The target is a DUF2007 domain-containing protein from Bacteroidota, or possibly one domain of it: MKENWIKIYSSQDLVKVKIAEDVLKQNGIESHILNKPDSMLPMLGEAELYTLPEKAEAARKVLQENDMLD

The starting binder is a nanobody (VHH) of 123 residues: QVKLEESGGGSVQAGGSLRLSCAASGHISIRLTMGWFRQVPGKEREGVARINSVFDRTWYADSVRDRFTISQDNAKNTVYLQMNSLKLEDTAIYYCTLRTLSVYGPDGLYDVWGQGTQVTVSS

Predicted structure:
């Protein structure tokens, strides 16, 4: 399942990624966080948000409507 | 429960300016978006401007872009709408809105609305 998932959002601020995941959940869209800390420069670490390919357009629309993207 | 207090509405001549304020009070879990909708009686409400302080994003309707500016004072849980170069078509009831996310419940994402404030632009 997660092997075919695609990244729809990322941020160095894990709180933002967790909020985006919760907003998708409230809209019935499944997602998963992959946290990638940077071992030498912690401030450069990233959390990434993934969803199913067939849900990606809907997920981006939900995030955009909640002013979480461009 | 969350309450929104609106102020700053009133009457102004075309070309003039007004500044709306909206202060949020009560228990707010995560404040995502605050902003403004407006409604001309007999028409659907339309979004005017909003700000998402967590994601540092602002949004403006095309009809108000470059004339209106939304800003915030996070210490006061308050947003402001500076309305410049007002036109007759800006006459409407302006409603403050807040979208909040609770991380602990089945109703995690919901909207709060103010009672509305009248803005009237005359020639």
């Amino acid at each position: 399942m997660k092997e075919n998932w695609i990244k729809i959002y990322s941020s160095q601020d894990l709180v933002k990624v967790k909020i985006a995941e919760d907003v998708l959940k409230q809209n019935g869209i499944e997602s998963h966080i992959l946290n990638k800390p940077d071992s030498m420069l912690p401030m450069l670490g990233e959390a990434e948000l993934y969803t199913l390919p067939e849900k990606a357009e809907a997920a981006r629309k939900v995030l955009q409507e909640n002013d979480m993207l461009d | 429960q969350v309450k929104l207090e609106e102020s700053g509405g009133g009457s102004v001549q075309a070309g003039g300016s007004l500044r709306l304020s909206c202060a949020a009070s009560g228990h707010i879990s995560i404040r995502l978006t605050m902003g403004w909708f407006r409604q001309v009686p007999g028409k659907e409400r339309e979004g005017v401007a909003r700000i998402n302080s967590v994601f540092d994003r602002t949004w403006y309707a095309d009809s108000v872009r470059d004339r209106f500016t939304i800003s915030q004072d996070n210490a006061k849980n308050t947003v402001y709408l500076q309305m410049n170069s007002l036109k007759l078509e800006d006459t409407a009831i302006y409603y403050c809105t807040l979208r909040t996310l609770s991380v602990y419940g089945p109703d995690g994402l919901y909207d709060v609305w103010g009672q509305g404030t009248q803005v009237t632009v005359s020639s």

The site on the target takes in Lys16, Ile19, Asp22, Val23, Gln26, Asn27, Glu65 and Asn66 in helices, Tyr9 in a strand, and the loop residues Asp67, Met68, Leu69 and Asp70. Numbering runs sequentially along each chain and follows no antibody scheme. Every structure and every effect on binding here is computed, and none is measured. Each variant is built from and compared with the working design, the best one so far. At first this is the starting nanobody, which cannot be placed on the target with confidence.

What does N52S+V103L do, with one mutation in the binder's CDR2 and one in CDR3? Predicted binding is about the same. Asparagine shrinks to serine and valine lengthens to leucine, but neither design has a dependable placement, so there are no contacts to compare. The starting sequence remains the working design.

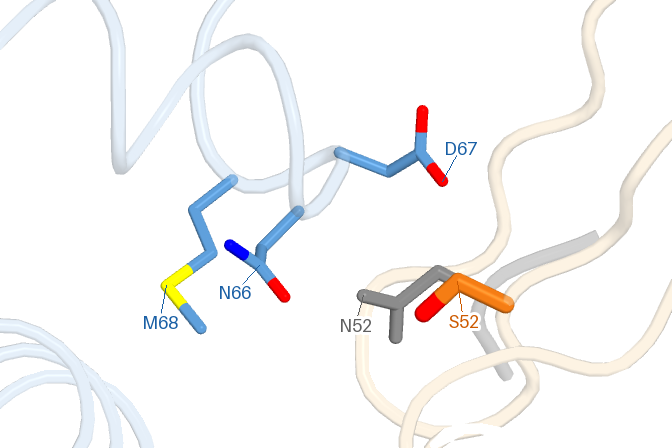
N52S is shown with the old side chain in gray, the new one in orange, and target residues Asn66, Asp67 and Met68 in blue. Only one of the repeated predictions is pictured each time, with dashes for its possible hydrogen bonds; the text counts only contacts that most of the models share.

How does F55H+P106T fare? It ranks worse and is dropped. The binder's CDR2 trades a hydrophobic ring for a more polar one, while CDR3 loses a proline that restricts its backbone. Either could matter, but the binding mode is still too uncertain to tell.

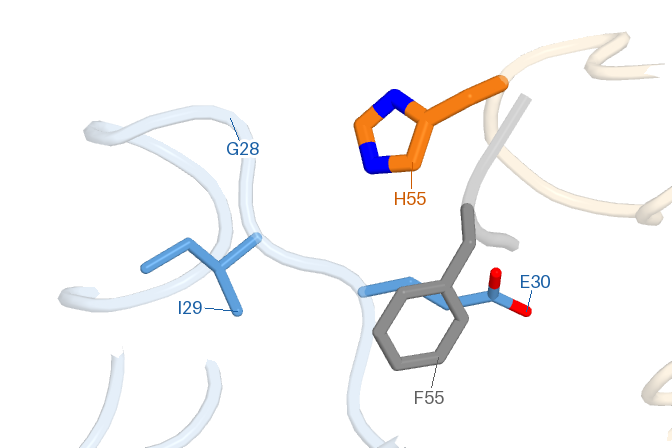
F55H is shown near target Gly28, Ile29 and Glu30, with the old binder laid onto the new pose.

What follows from reversing a CDR2 charge with R57D? The variant is predicted to bind more weakly, so the binder keeps Arg57. No trustworthy contacts explain this, although the site is rich in acidic residues and an added carboxylate could plausibly be repelled.

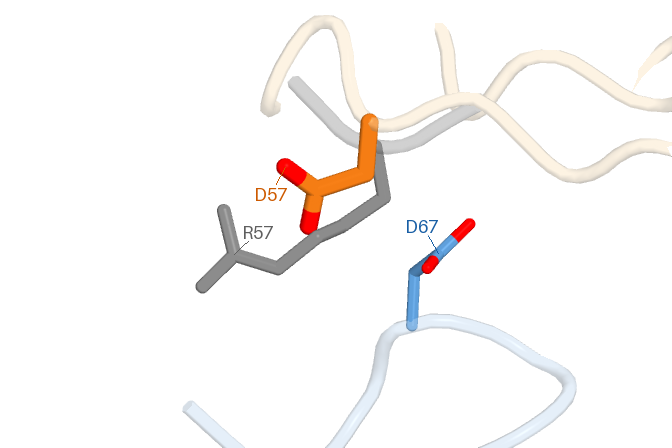
R57D is shown near target Asp67, with the old binder laid onto the new pose.

What about R99T, in CDR3? It is inferior by the score and is set aside. Threonine can still form hydrogen bonds, but it lacks arginine's reach and positive charge. With the pose unresolved, it is unclear which loss counts.

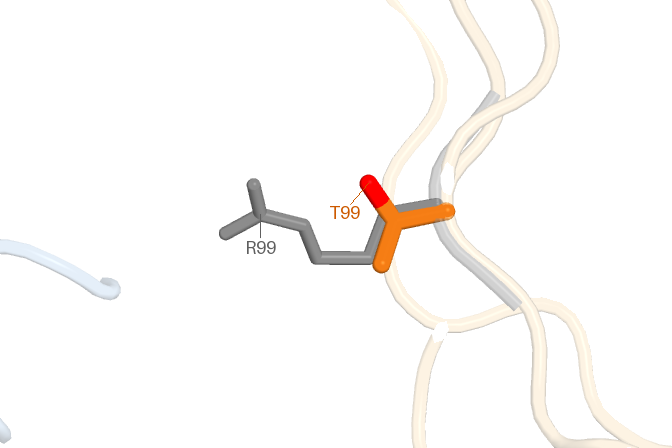
R99T is shown with the old binder laid onto the new pose and no target residue close enough to draw.

How does R50Q, in CDR2, compare? Predicted binding is weaker, and Arg50 stays. Glutamine is fairly long and polar but neutral, which suggests that positive charge is useful at this binder position. That is only an inference, since neither version docks convincingly.

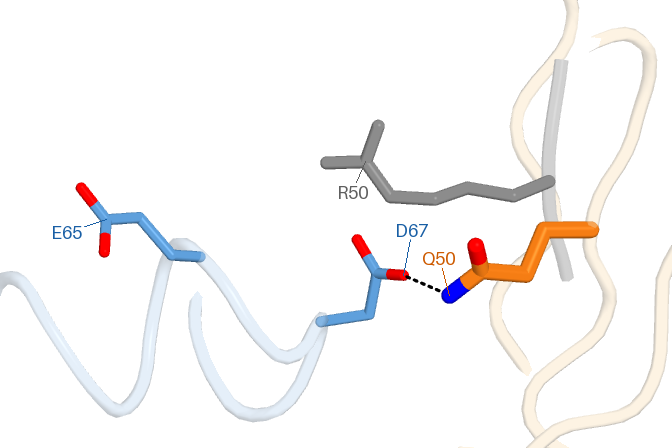
R50Q is shown near target Glu65 and Asp67.

What happens when CDR2 takes N52L+D56G? The pair is expected to reduce affinity and is not kept. Leucine removes an amide's capacity for hydrogen bonding, and glycine removes a charge while loosening the backbone. No reliable complex is available to separate these effects.

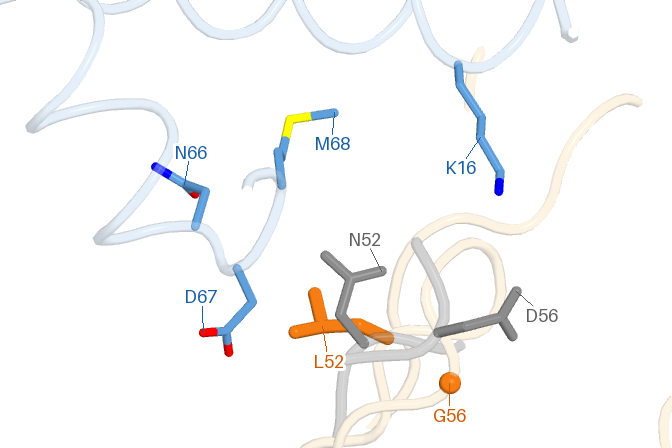
N52L and D56G are shown with target Lys16, Asn66, Asp67 and Met68.

Where does R57W+W59K, also in CDR2, land? It ranks worse, leaving the working design unchanged. The binder still has a tryptophan and a positive charge in this stretch, so their exact placement, or arginine's particular shape, may matter. The pose remains too doubtful to confirm either idea.

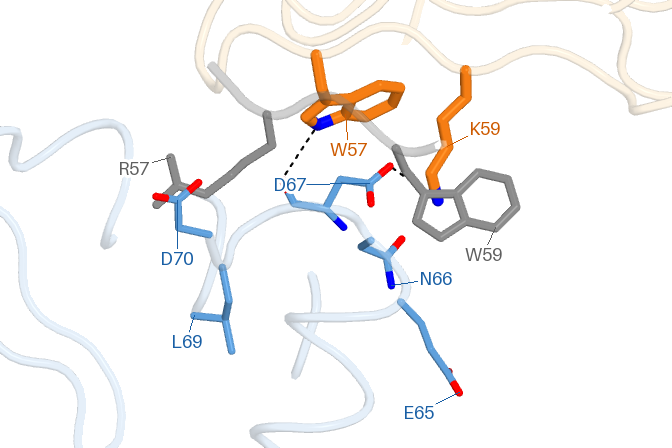
R57W and W59K are shown with target Glu65, Asn66, Asp67, Leu69 and Asp70.

What is the effect of R99L+G108N in CDR3? This variant is predicted to bind more weakly and is discarded. The result agrees with the earlier cost of replacing the binder's Arg99, but giving Gly108 a side chain could also contribute. Again there are no firm contacts to consult.

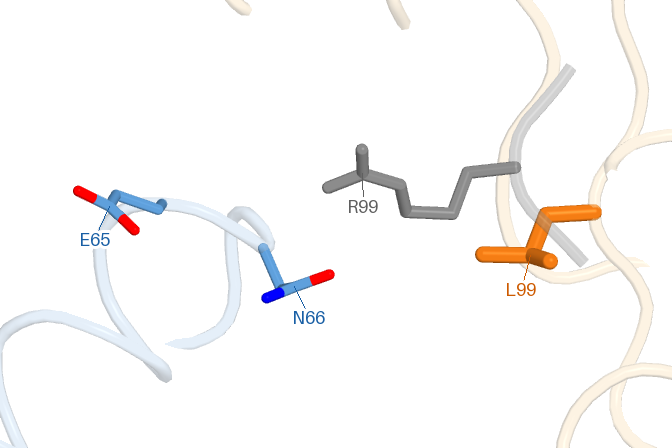
R99L is shown near target Glu65 and Asn66.

What does V54I, which adds one carbon to a CDR2 side chain, do? Predicted binding is stronger, and the nanobody now takes up a well-defined position on the target. Its Ile54 rests against the target's Ile19. Isoleucine keeps valine's branching but reaches farther, which probably improves the fit to this hydrophobic spot on the helix. The variant becomes the working design.

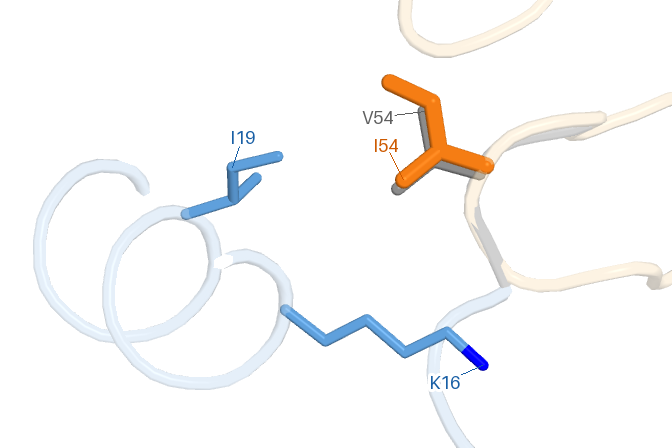
V54I is shown beside target Lys16 and Ile19.

How does CDR3 respond to R99F+L101F? The variant ranks far worse and is rejected. In the working design, the binder's Arg99 forms a hydrogen bond with the target's Asn66, while its Leu101 grazes target Ile19, Asp22, Val23 and Gln26. With the two phenylalanines, the defined pose disappears. A phenyl ring cannot replace arginine's hydrogen bond, and one at 101 may fit the helix poorly, but the blame cannot be divided.

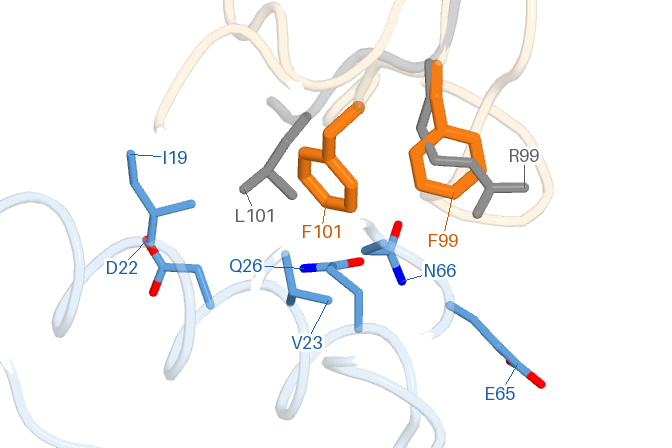
L101F and R99F are shown with target Ile19, Asp22, Val23, Gln26, Glu65 and Asn66, the variant laid onto the earlier design's pose.

What comes of I54V+L101I, spanning CDR2 and CDR3? Predicted binding is much weaker, so neither mutation is kept. The placement becomes uncertain, leaving no support for the contact between binder position 54 and target Ile19 or for the light contacts at 101. The earlier designs with Val54 were all unsettled too, so the reversion might be explanation enough. Little can be concluded about isoleucine at 101.

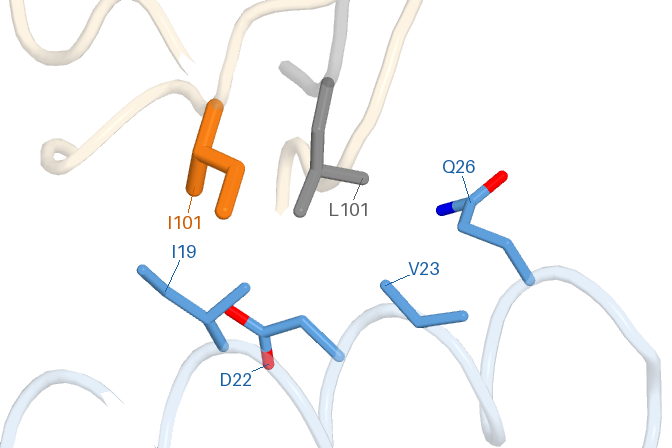
L101I is shown with target Ile19, Asp22, Val23 and Gln26.

How do the larger side chains of L32W+G108Q fare? They are expected to reduce affinity sharply, and the working design stands. Before the mutations, the binder's Leu32 in CDR1 lies against target Met68, and its Gly108 in CDR3 just brushes target Gln26. Afterward, no binding mode can be trusted. Both positions are already within reach of the target, so crowding at either is a reasonable guess.

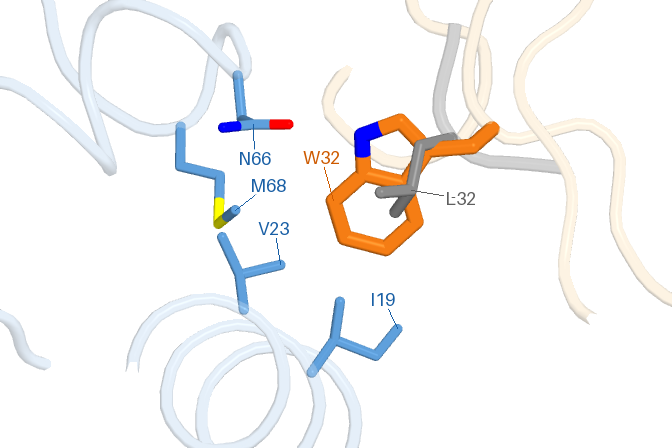
L32W is shown with target Ile19, Val23, Asn66 and Met68.

What if CDR3 carries L101A alone? The variant is far inferior by the score, and Leu101 is retained. The binder's leucine makes only glancing contact with target Ile19, Asp22, Val23 and Gln26, yet trimming it to a methyl group leaves the whole complex uncertain. It may fill space between the loop and the helix, or support the loop's shape. A residue with faint contacts can still matter greatly.

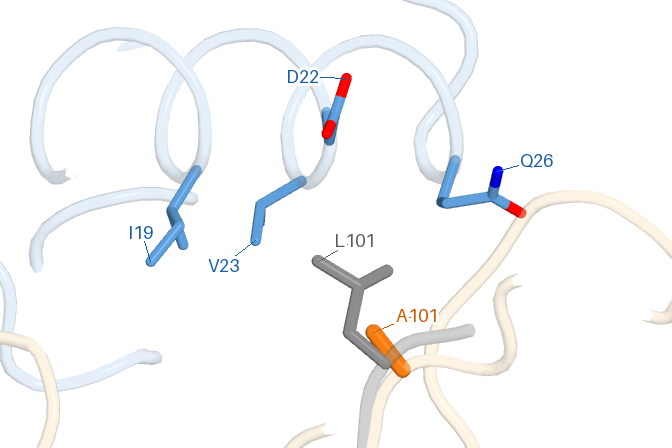
L101A is shown with target Ile19, Asp22, Val23 and Gln26, the variant laid onto the earlier design's pose.

What results from S102D+D107N, which moves a negative charge along CDR3? The variant is predicted to bind more tightly and becomes the working design. Neither position touches the target consistently, before or after. The new contact lies in CDR2, where the binder's Arg57 settles against target Met68. An indirect effect on loop shape or docking angle is possible, but the contacts do not reveal the cause or which mutation is responsible.

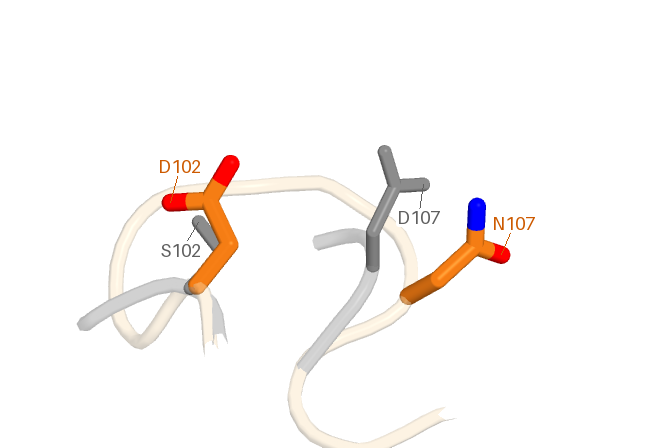
D107N and S102D are shown with no target residue close enough to draw.

What does V103P+G105I do in the same loop? It ranks better, and both mutations are carried forward. The binder's Pro103 leans on target Asp22, as valine did. Gly105 had no consistent contact, whereas Ile105 forms a backbone hydrogen bond with target Gln26. The backbones of binder Asp102 and Asn107 also bond to Gln26, and Leu101 comes to rest against it, although Thr33 loses its packing with target Asp67.

Proline and isoleucine both restrict the backbone more than the residues they replace. Together they may hold CDR3 in a shape that presents its peptide groups to the glutamine's amide, which can both donate and accept hydrogen bonds.

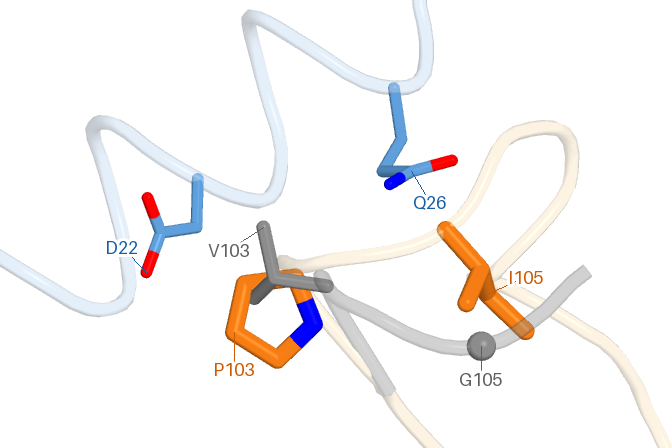
V103P and G105I are shown with target Asp22 and Gln26.

How does T33S+I105G, in CDR1 and CDR3, compare? Predicted binding is far weaker, and the variant is dropped. The binder's Thr33 skims target Asn66 and Asp67, while serine skims only Asp67. The larger change surrounds target Gln26, which loses its backbone hydrogen bonds from binder positions 102, 105 and 107, along with its packing against Leu101. Pro103 is still present, so it seems insufficient to hold this arrangement. The return to flexible glycine is the likelier cause, though T33S is not tested separately.

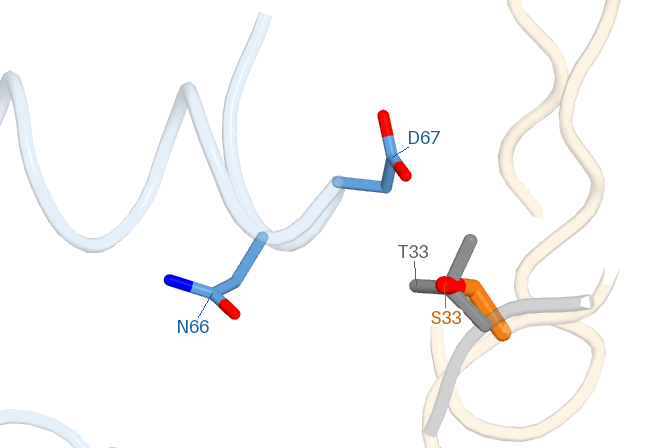
T33S is shown near target Asn66 and Asp67.

What happens with L101H in CDR3? This variant is predicted to bind much more weakly, so leucine stays. The binder's Leu101 sits against target Gln26, whereas histidine lies against target Asp22 and forms a hydrogen bond with it. The binder's Arg50 also gains packing with target Asp67.

Three contacts are lost, however: binder Ile30 with target Ile19, binder Asn52 with the backbone of target Asp67, and the backbone of binder Asp102 with target Gln26. The polar ring appears to shift the fit across all three CDRs, at a cost its new hydrogen bond does not repay.

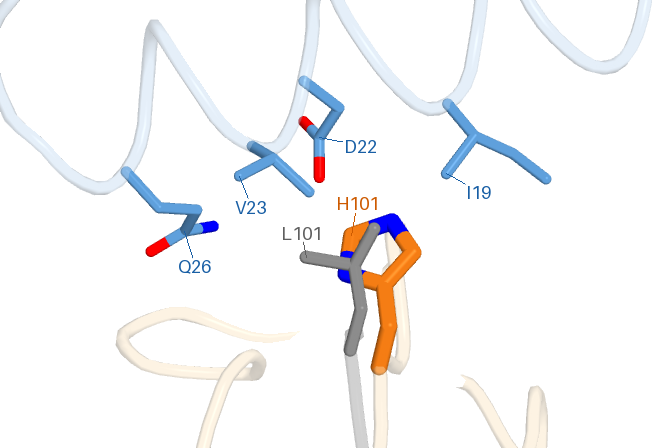
L101H is shown with target Ile19, Asp22, Val23 and Gln26.

What is the effect of T100I, also in CDR3? It is superior by the score and becomes the working design. Neither threonine nor isoleucine makes lasting contact with the target, but other binder residues adjust. Leu101 moves its packing from target Gln26 to Asp22 and Val23, and Leu32 shifts from target Met68 to Asn66. The larger, nonpolar isoleucine may act within the nanobody, seating Leu101 against a more hydrophobic part of the helix.

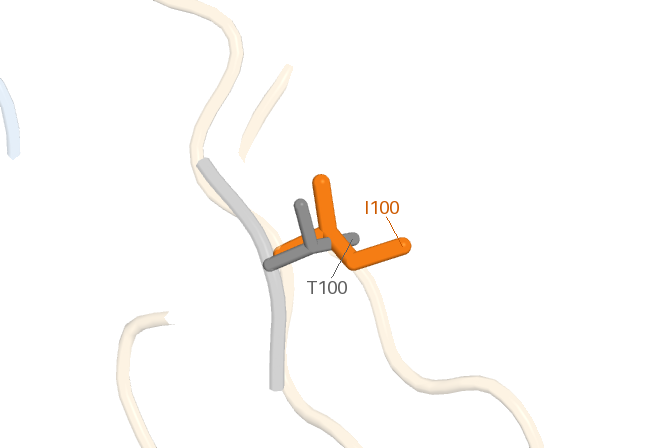
T100I is shown with no target residue close enough to draw.

This design is the best overall. It carries V54I+T100I+S102D+V103P+G105I+D107N, ranks far better than the start, and has a confidently predicted interface: QVKLEESGGGSVQAGGSLRLSCAASGHISIRLTMGWFRQVPGKEREGVARINSIFDRTWYADSVRDRFTISQDNAKNTVYLQMNSLKLEDTAIYYCTLRILDPYIPNGLYDVWGQGTQVTVSS

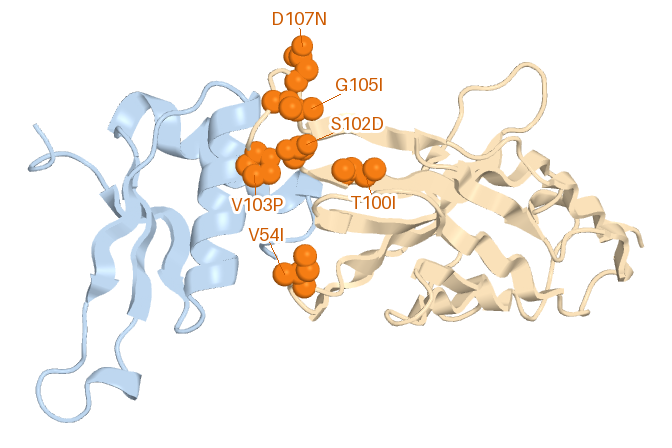
The whole final complex is shown with the target in pale blue, the binder in pale orange, and side chains that differ from the start as orange spheres.

What does this target want from a binder? The predictions favor hydrophobic side chains in CDR2: isoleucine at 54 against target Ile19, and phenylalanine at 55 against target Tyr9, Lys16, Ile19 and Met68. Around the target's acidic tail, they favor long, positive side chains and hydrogen bond donors. The binder's Arg50 forms a salt bridge with Asp67, its Arg57 lies along Asp67, Met68 and Leu69 and pairs with Asp70, and its Arg99 bonds to Asn66. Binder Asn52 bonds to the backbone of target Asn66 and Asp67, with binder Leu32 resting against Asn66.

Along the helix, the predictions favor leucine at binder position 101, against target Asp22 and Val23, and a CDR3 whose shape suits target Gln26. That glutamine bonds to the backbones of binder Asp102, Ile105 and Gly108 and nestles against Leu109. Binder Pro103 meets target Asp22, and Ile100 appears to help indirectly.

The predictions disfavor taking the positive charge from binder positions 50, 57 or 99, shortening Ile54 to valine, and putting alanine or histidine at 101. Glycine at 105 and extra bulk at 32 or 108 also look risky, though that evidence comes only from paired mutations.